The surface covered by this nanobody lay mainly across two helices of the target, a response regulator from the Telluria group. It was a patch of alanine, proline and leucine, edged by charged and polar side chains.

Target sequence: MSTHILILDDDPDVATAARLLLRRRHEQVVTLCDPAALPALLAQGPDAVPDVVLLDLNFTPGFIDGAEGLALLDLLLAQTSPPAVIAMTAYADVPLAVAALQRGAGDFITKPWDNARLVAAVDQALARRAARRTR

Starting nanobody, numbered sequentially along the chain: QVQLVESGGGLVQPGGSLRLSCVDSRSTFDIYLANWYRQAPGKERELVAALIRNGTPAYADSVKGRFTISRDNAKNTVYLQMRDLKPEDTAVYYCNLLYLGPEGYNPWGQGTQVTVSS

Structure prediction before any mutation:
Amino acid sequence: MSTHILILDDDPDVATAARLLLRRRHEQVVTLCDPAALPALLAQGPDAVPDVVLLDLNFTPGFIDGAEGLALLDLLLAQTSPPAVIAMTAYADVPLAVAALQRGAGDFITKPWDNARLVAAVDQALARRAARRTR
Amino acid sequence: QVQLVESGGGLVQPGGSLRLSCVDSRSTFDIYLANWYRQAPGKERELVAALIRNGTPAYADSVKGRFTISRDNAKNTVYLQMRDLKPEDTAVYYCNLLYLGPEGYNPWGQGTQVTVSS
Repeated sequence: MSTHILILDDDPDVATAARLLLRRRHEQVVTLCDPAALPALLAQGPDAVPDVVLLDLNFTPGFIDGAEGLALLDLLLAQTSPPAVIAMTAYADVPLAVAALQRGAGDFITKPWDNARLVAAVDQALARRAARRTR
Repeated sequence: QVQLVESGGGLVQPGGSLRLSCVDSRSTFDIYLANWYRQAPGKERELVAALIRNGTPAYADSVKGRFTISRDNAKNTVYLQMRDLKPEDTAVYYCNLLYLGPEGYNPWGQGTQVTVSS
């Protein structure tokens, strides 16, 4: 199995926890804590594009309500074979979760998460992505 | 309706230079991420260069050292300076801009052809 999962979260403890959980089922789980590294990863070519991205929407502590995370979502969805994106938000940020879904995220997860829910969200994202590709 | 205007493409000999421009006259928001993609005949579109507002530019390995992405905030313009052009650089080049504004306004242009041949 060569599923490629990317975790993009600026909190390294959160990124590590998600990686350790998902590594139990998947061999290629990569974390990025700096959003500036995402364009560099994508520039490596189409084979570098992940199958699933766990995308933290809350990068900026100010009043830009997840605008950077939403822009990164749009970058990911602009790829030729776009990943399935699972948005990750603070538990009280329903408008941001709705915005991510409206822009094309496949699911969202609140932080902190239930481990079983996170694993299921990844499995469902992979299944929906595979179904789109067989049309 | 035209969202972005790419310009500066054309026919050049190997070793030549071109400067592509990308202008969005409709937006008043700051560009968060500027991207250049290219698509050669029979190939998938690939990301060539990207510039995040507060980050280091990123480049595909095939163009690193030869291409430079930049922006002029006063003119709301993004550039791709291409030097030492090679036949494998032949493609349609597309600009894509991502803003930190309200709603997901992420315009694409129609592209500008770059042809490198002897």

In the starting model, the binder's CDR1 rested on the target helix running from Ala67 to Ala78, with CDR3 alongside it. CDR2 and framework Leu47 covered the target helix from Pro35 to Ala43. Framework Tyr37 and Arg45 made hydrogen bonds around the target's Ala78, Gln79 and Thr80. All structures and outcomes were computed rather than measured, with each swap judged by its predicted interface.

Step 1 was p.Ile52Thr in CDR2, where the isoleucine had packed against the target's Pro35 and Ala36. Predicted affinity was lower, and the starting design remained the current lead. Threonine kept Ala36 but lost Pro35, although the binder's Tyr32 picked up the target's Leu72. A shorter, more polar side chain probably covered this nonpolar spot less well.

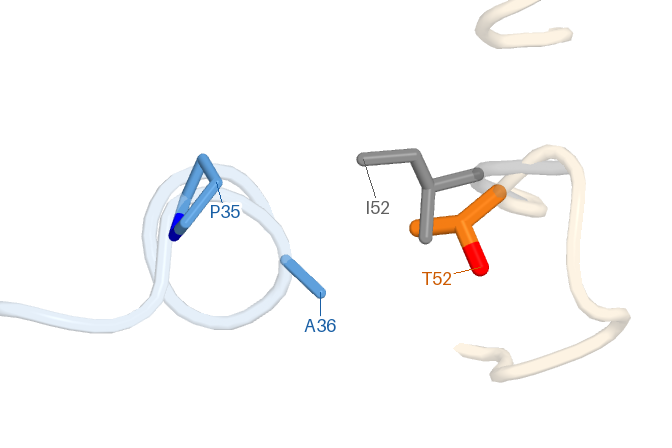
The p.Ile52Thr swap beside target Pro35 and Ala36, with the old side chain in gray, the new one in orange and target residues in blue. Dashes in these pictures mark polar contacts in a single prediction; the text counts only contacts that most of the models share.

Step 2 combined p.Tyr32Leu in CDR1 with p.Glu103Ala in CDR3. The tyrosine had lain against the target's Glu68 and Ala71, while the glutamate only grazed the target's Arg103. Together the swaps were predicted to diminish binding sharply. No reliable pose emerged, so new contacts could not be read. Loss of the tyrosine's larger footprint seemed the likelier cause, but the two swaps were not separated.

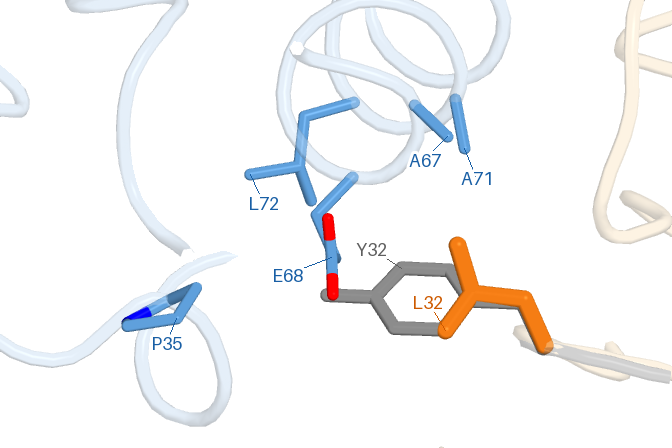
The p.Tyr32Leu swap, laid onto the earlier pose, near target Pro35, Ala67, Glu68, Ala71 and Leu72.

Step 3 tried p.Leu33Phe in CDR1, replacing a leucine that touched the target's Leu75. Predicted affinity was higher, and this design became the current lead. Phenylalanine kept Leu75 and also reached Pro39 and Leu72, while the binder's Leu98 gained contact with the target's Asp74. The broad nonpolar ring apparently bridged the two helices, where leucine had reached just one.

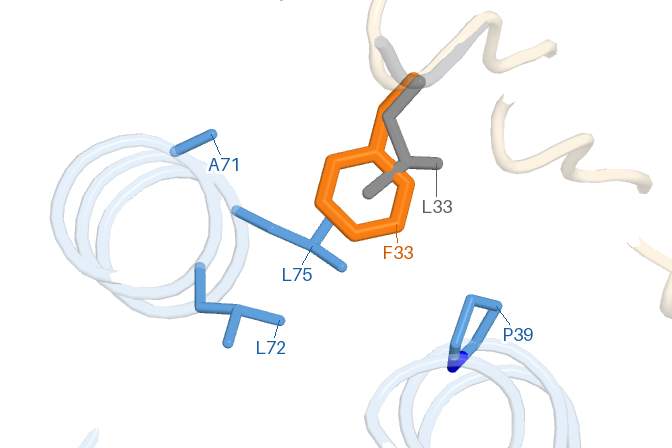
The p.Leu33Phe swap among target Pro39, Ala71, Leu72 and Leu75.

Step 4 paired p.Tyr59Arg in CDR2 with p.Gly101Leu in CDR3. The tyrosine had brushed the target's Ala43, and the glycine's backbone had hydrogen-bonded to the target's Arg103. The pair was expected to reduce affinity greatly. Arg59 still only brushed Ala43, while Leu101 lost the hydrogen bond and made glancing contact with Ala67 and Arg103. Glycine allows backbone shapes that leucine resists, so the loop may have been distorted, though the new arginine could also have contributed.

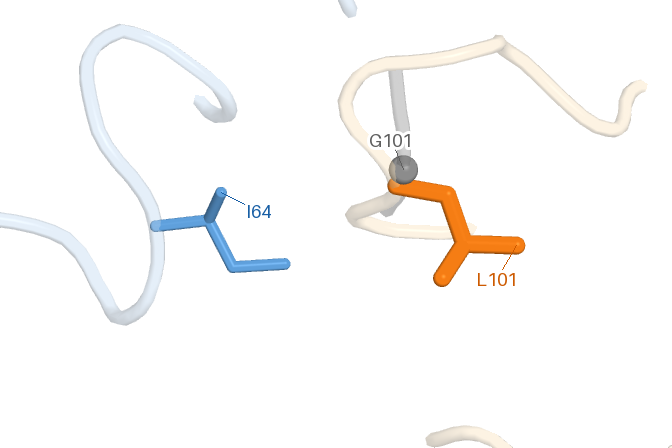
The p.Gly101Leu swap, shown with target Ile64.

Step 5, p.Phe33Ala, removed the ring that sat against the target's Pro39, Leu72 and Leu75. Predicted affinity was far lower, and the binder could not be placed with confidence. A methyl group was presumably too small to span the helices, leaving a gap in the nonpolar core of the interface.

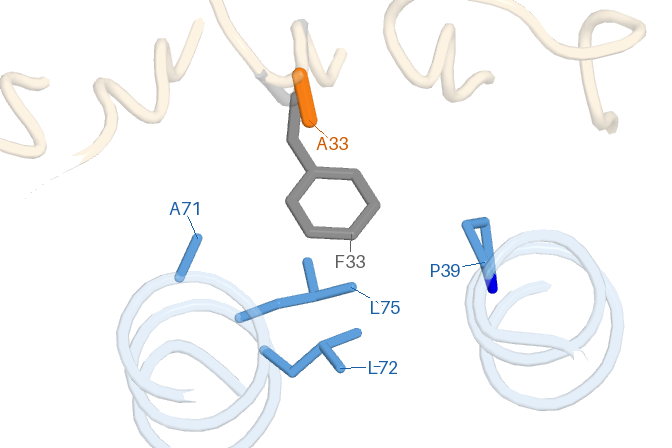
The p.Phe33Ala swap, laid onto the earlier pose, near target Pro39, Ala71, Leu72 and Leu75.

Step 6 introduced p.Ile52Trp at the binder's contact with target Pro35 and Ala36. The swap was predicted to diminish binding substantially. Tryptophan touched both residues, added Pro39 and Leu72, and hydrogen-bonded to Glu68, but the binder sat in a different pose. In the current lead, Pro39 and Leu72 were partners of the binder's Phe33, so the bulky indole may have intruded on that packing. Extra contacts at one residue did not make a better interface.

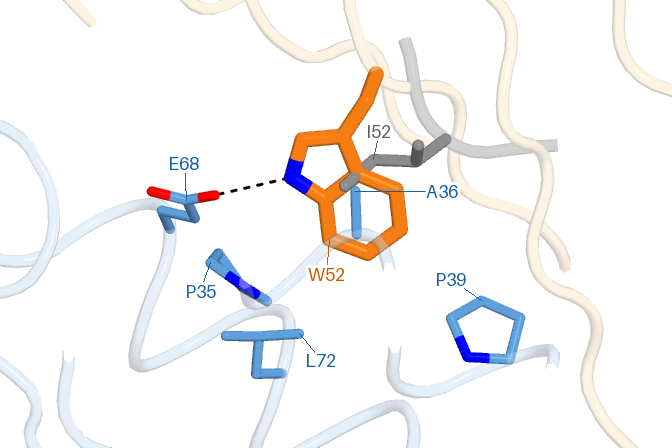
The p.Ile52Trp swap with target Pro35, Ala36, Pro39, Glu68 and Leu72.

Step 7 tested p.Ile52Lys, again replacing the isoleucine over the target's Pro35 and Ala36. Predicted affinity fell steeply, and no dependable pose was found. Lysine has a long hydrocarbon stem, but its charged tip would probably have been costly to bury against proline and alanine.

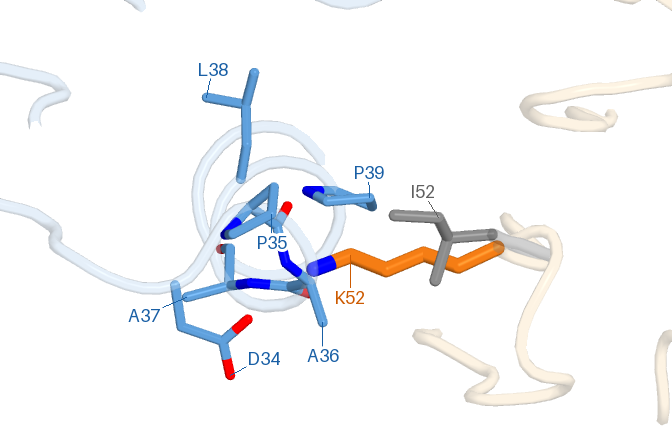
The p.Ile52Lys swap, laid onto the earlier pose, beside the target stretch from Asp34 to Pro39.

Step 8 moved to CDR3 with p.Leu100Phe, where the current lead's leucine rested on the target's Ala67. This was expected to reduce affinity severely, and the placement of the binder became uncertain. With alanine as its partner, position 100 lay close to the helix backbone, which may have left too little room for a rigid ring.

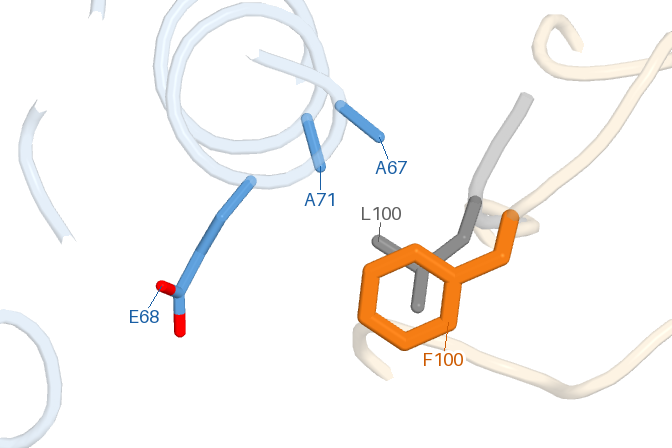
The p.Leu100Phe swap, laid onto the earlier pose, near target Ala67, Glu68 and Ala71.

Step 9 was p.Tyr32Phe. In the current lead, this tyrosine packed against the target's Glu68 and Ala71 and also hydrogen-bonded to Glu68. Predicted affinity was much lower, with no trustworthy pose. Only the hydroxyl had been removed, which suggested that the ring alone was insufficient and that a polar tip mattered beside the glutamate.

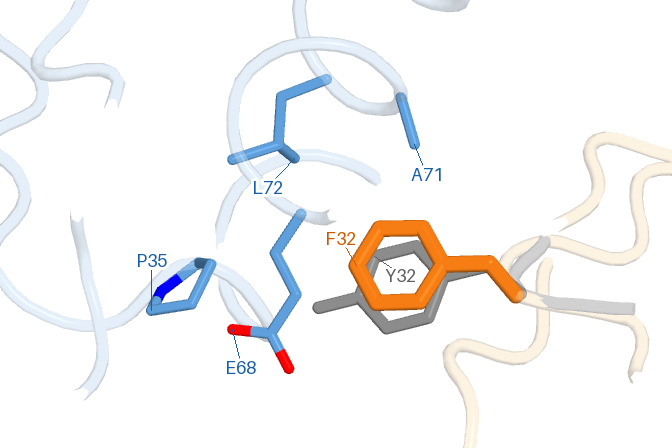
The p.Tyr32Phe swap with target Pro35, Glu68, Ala71 and Leu72.

Step 10, p.Phe33Asp, put a carboxylate in place of the ring facing the target's Pro39, Leu72 and Leu75. Binding was predicted to diminish drastically, and the complex had no well-defined arrangement. Aspartate likely lacked the reach to join the helices, and those nonpolar residues offered nothing to satisfy its charge.

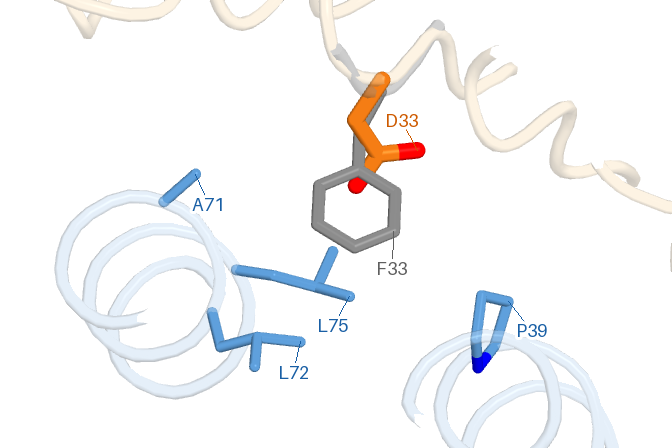
The p.Phe33Asp swap, laid onto the earlier pose, near target Pro39, Ala71, Leu72 and Leu75.

Step 11 made the CDR3 swap p.Gly104Met, at a glycine that only skimmed the target's Asp74 and Arg103. Predicted affinity dropped a long way. The binder adopted another pose, with the methionine against the target's Asp65. Despite its faint contacts, the glycine may have been needed to shape the loop or let it lie close to the target.

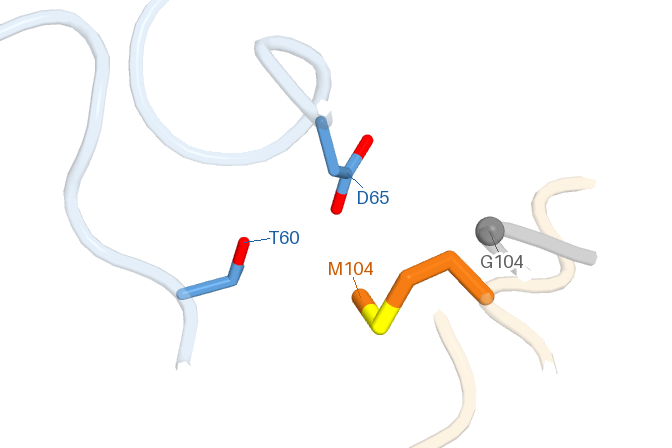
The p.Gly104Met swap with target Thr60 and Asp65, the old binder laid onto the new pose.

Step 12 tried p.Ile52Met at the isoleucine covering the target's Pro35 and Ala36. The swap was expected to enhance affinity greatly, and this design, which retained Phe33, became the current lead. Methionine touched the same residues, and the binder's Thr56 now also met Ala36. That small change in contacts did not explain so large a gain. Plausibly, a flexible, uncharged chain settled against the helix better than branched isoleucine, while avoiding threonine's short reach, tryptophan's bulk and lysine's charge.

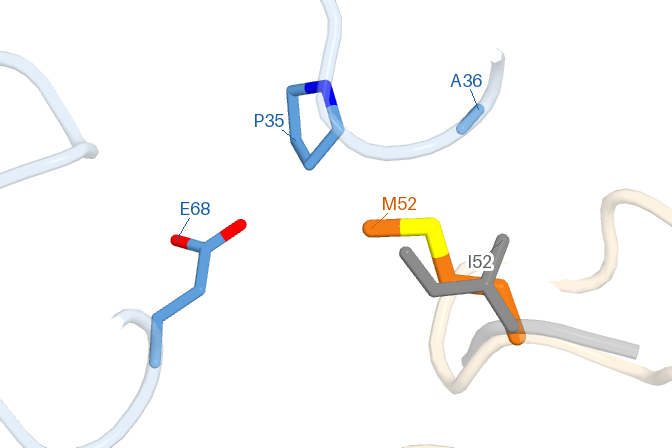
The p.Ile52Met swap beside target Pro35, Ala36 and Glu68.

Step 13 joined p.Phe33Tyr with p.Gly104Leu. The phenylalanine had packed against the target's Pro39, Leu72 and Leu75, and the glycine lay at the fringe of its Asp74 and Arg103. Predicted affinity was far lower, and no convincing pose remained. A hydroxyl buried among nonpolar residues could have been responsible, as could a side chain at position 104, where methionine had already fared badly. The effect of tyrosine alone remained unknown.

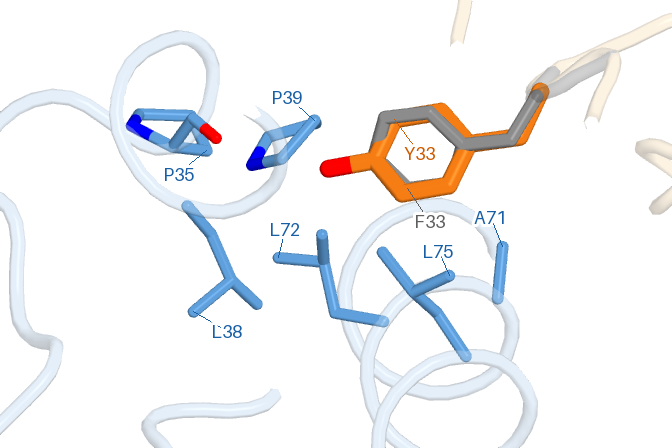
The p.Phe33Tyr swap among target Pro35, Leu38, Pro39, Ala71, Leu72 and Leu75.

Step 14 was p.Tyr32Ile, replacing the ring that lay on the target's Glu68 and Ala71. It was predicted to diminish binding heavily, again without a reliable pose. Like leucine and phenylalanine, isoleucine offered the glutamate no polar partner. However, the tyrosine's hydrogen bond was absent from the model of the current lead, so shape and reach may have mattered too.

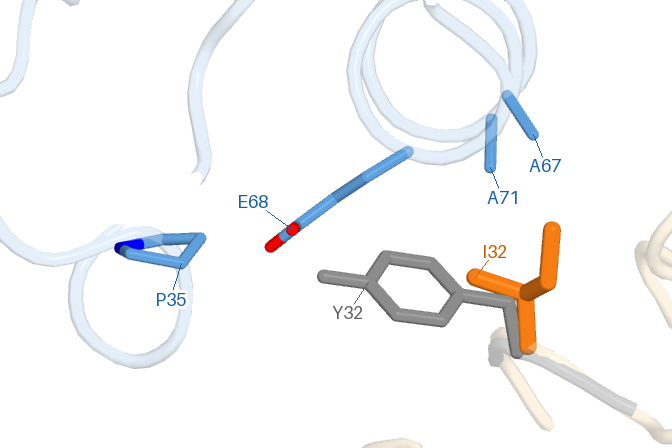
The p.Tyr32Ile swap, laid onto the earlier pose, near target Pro35, Ala67, Glu68 and Ala71.

Step 15 combined two CDR3 swaps, p.Leu98Ile and p.Glu103Asp. The leucine had packed against the target's Asp74 and Leu75, while the glutamate made only marginal contact with the target's Arg103. Predicted affinity was higher, and both swaps were carried into the current lead. Ile98 kept the leucine's contacts and added Ala71, framework Leu47 gained the target's Pro39, and the binder's Asp103 stayed marginal. Branching nearer the backbone may have fitted position 98 more snugly to the helix, but neither swap was tested alone.

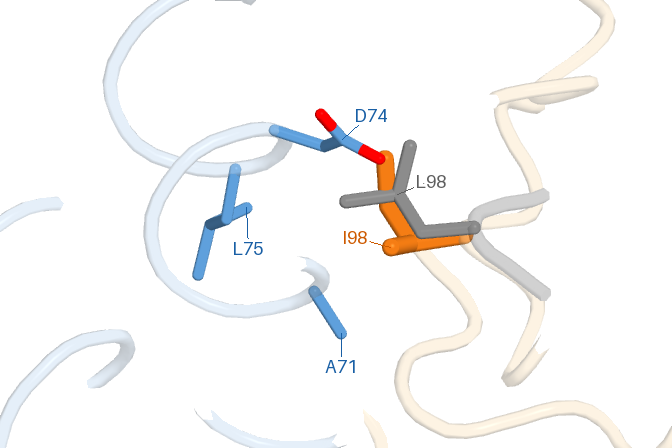
The p.Leu98Ile swap against target Ala71, Asp74 and Leu75.

Step 16, p.Asp103Ala, removed the binder's acidic group near the target's Arg103, which it had scarcely touched. Predicted affinity was essentially unchanged, so the current lead kept its aspartate. Alanine made similarly faint contact, and the backbone hydrogen bond from the binder's Arg45 to the target's Thr80 was lost. Charge at this position seemed to add little, which pointed tentatively to position 98 as the source of the gain in step 15.

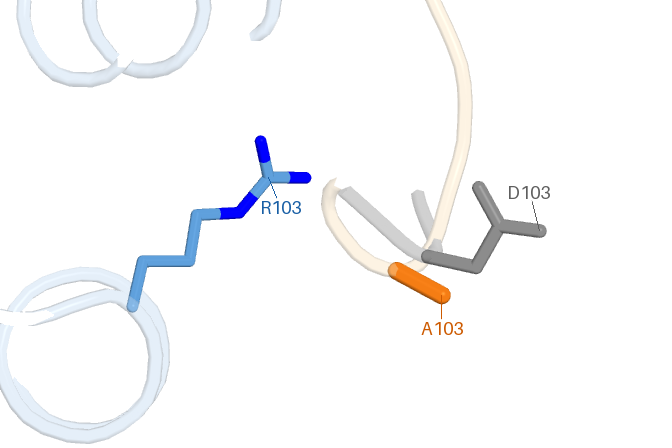
The p.Asp103Ala swap beside target Arg103.

The best design overall came from step 15 and carried p.Leu33Phe, p.Ile52Met, p.Leu98Ile and p.Glu103Asp. Its predicted affinity was far higher than that of the starting nanobody, and its interface was modelled with confidence.

Final sequence: QVQLVESGGGLVQPGGSLRLSCVDSRSTFDIYFANWYRQAPGKERELVAALMRNGTPAYADSVKGRFTISRDNAKNTVYLQMRDLKPEDTAVYYCNLIYLGPDGYNPWGQGTQVTVSS

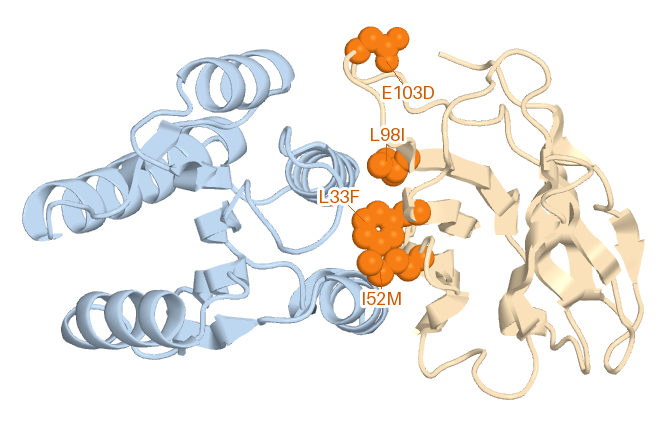
The whole final complex, with the target in pale blue, the binder in pale orange and side chains that differ from the start as orange spheres.

For this target, the predictions favored closely fitted nonpolar side chains across both helices. The binder's Phe33 bridged the target's Pro39, Leu72 and Leu75, and flexible Met52 covered Pro35 and Ala36. Medium aliphatic residues suited CDR3, with Ile98 on the target's Ala71, Asp74 and Leu75, and Leu100 on Phe63, Ala67 and Glu68. Position 32 favored tyrosine, able both to pack against the target's Glu68 and to hydrogen-bond to it.

Around this core, the best design had hydrogen bonds from binder Tyr37 to target Gln79, Arg45 to Thr80 and Asn106 to Asp74, though those binder positions were never varied. The backbones of its Gly101 and Pro102 bonded to the target's Arg103, while the side chain at binder position 103 appeared to matter little.

The predictions argued against small or charged residues at binder position 33, against short polar, charged or very bulky ones at 52, against phenylalanine at 100, and against losing Tyr32. They also favored keeping glycine at 104 and, less certainly, at 101.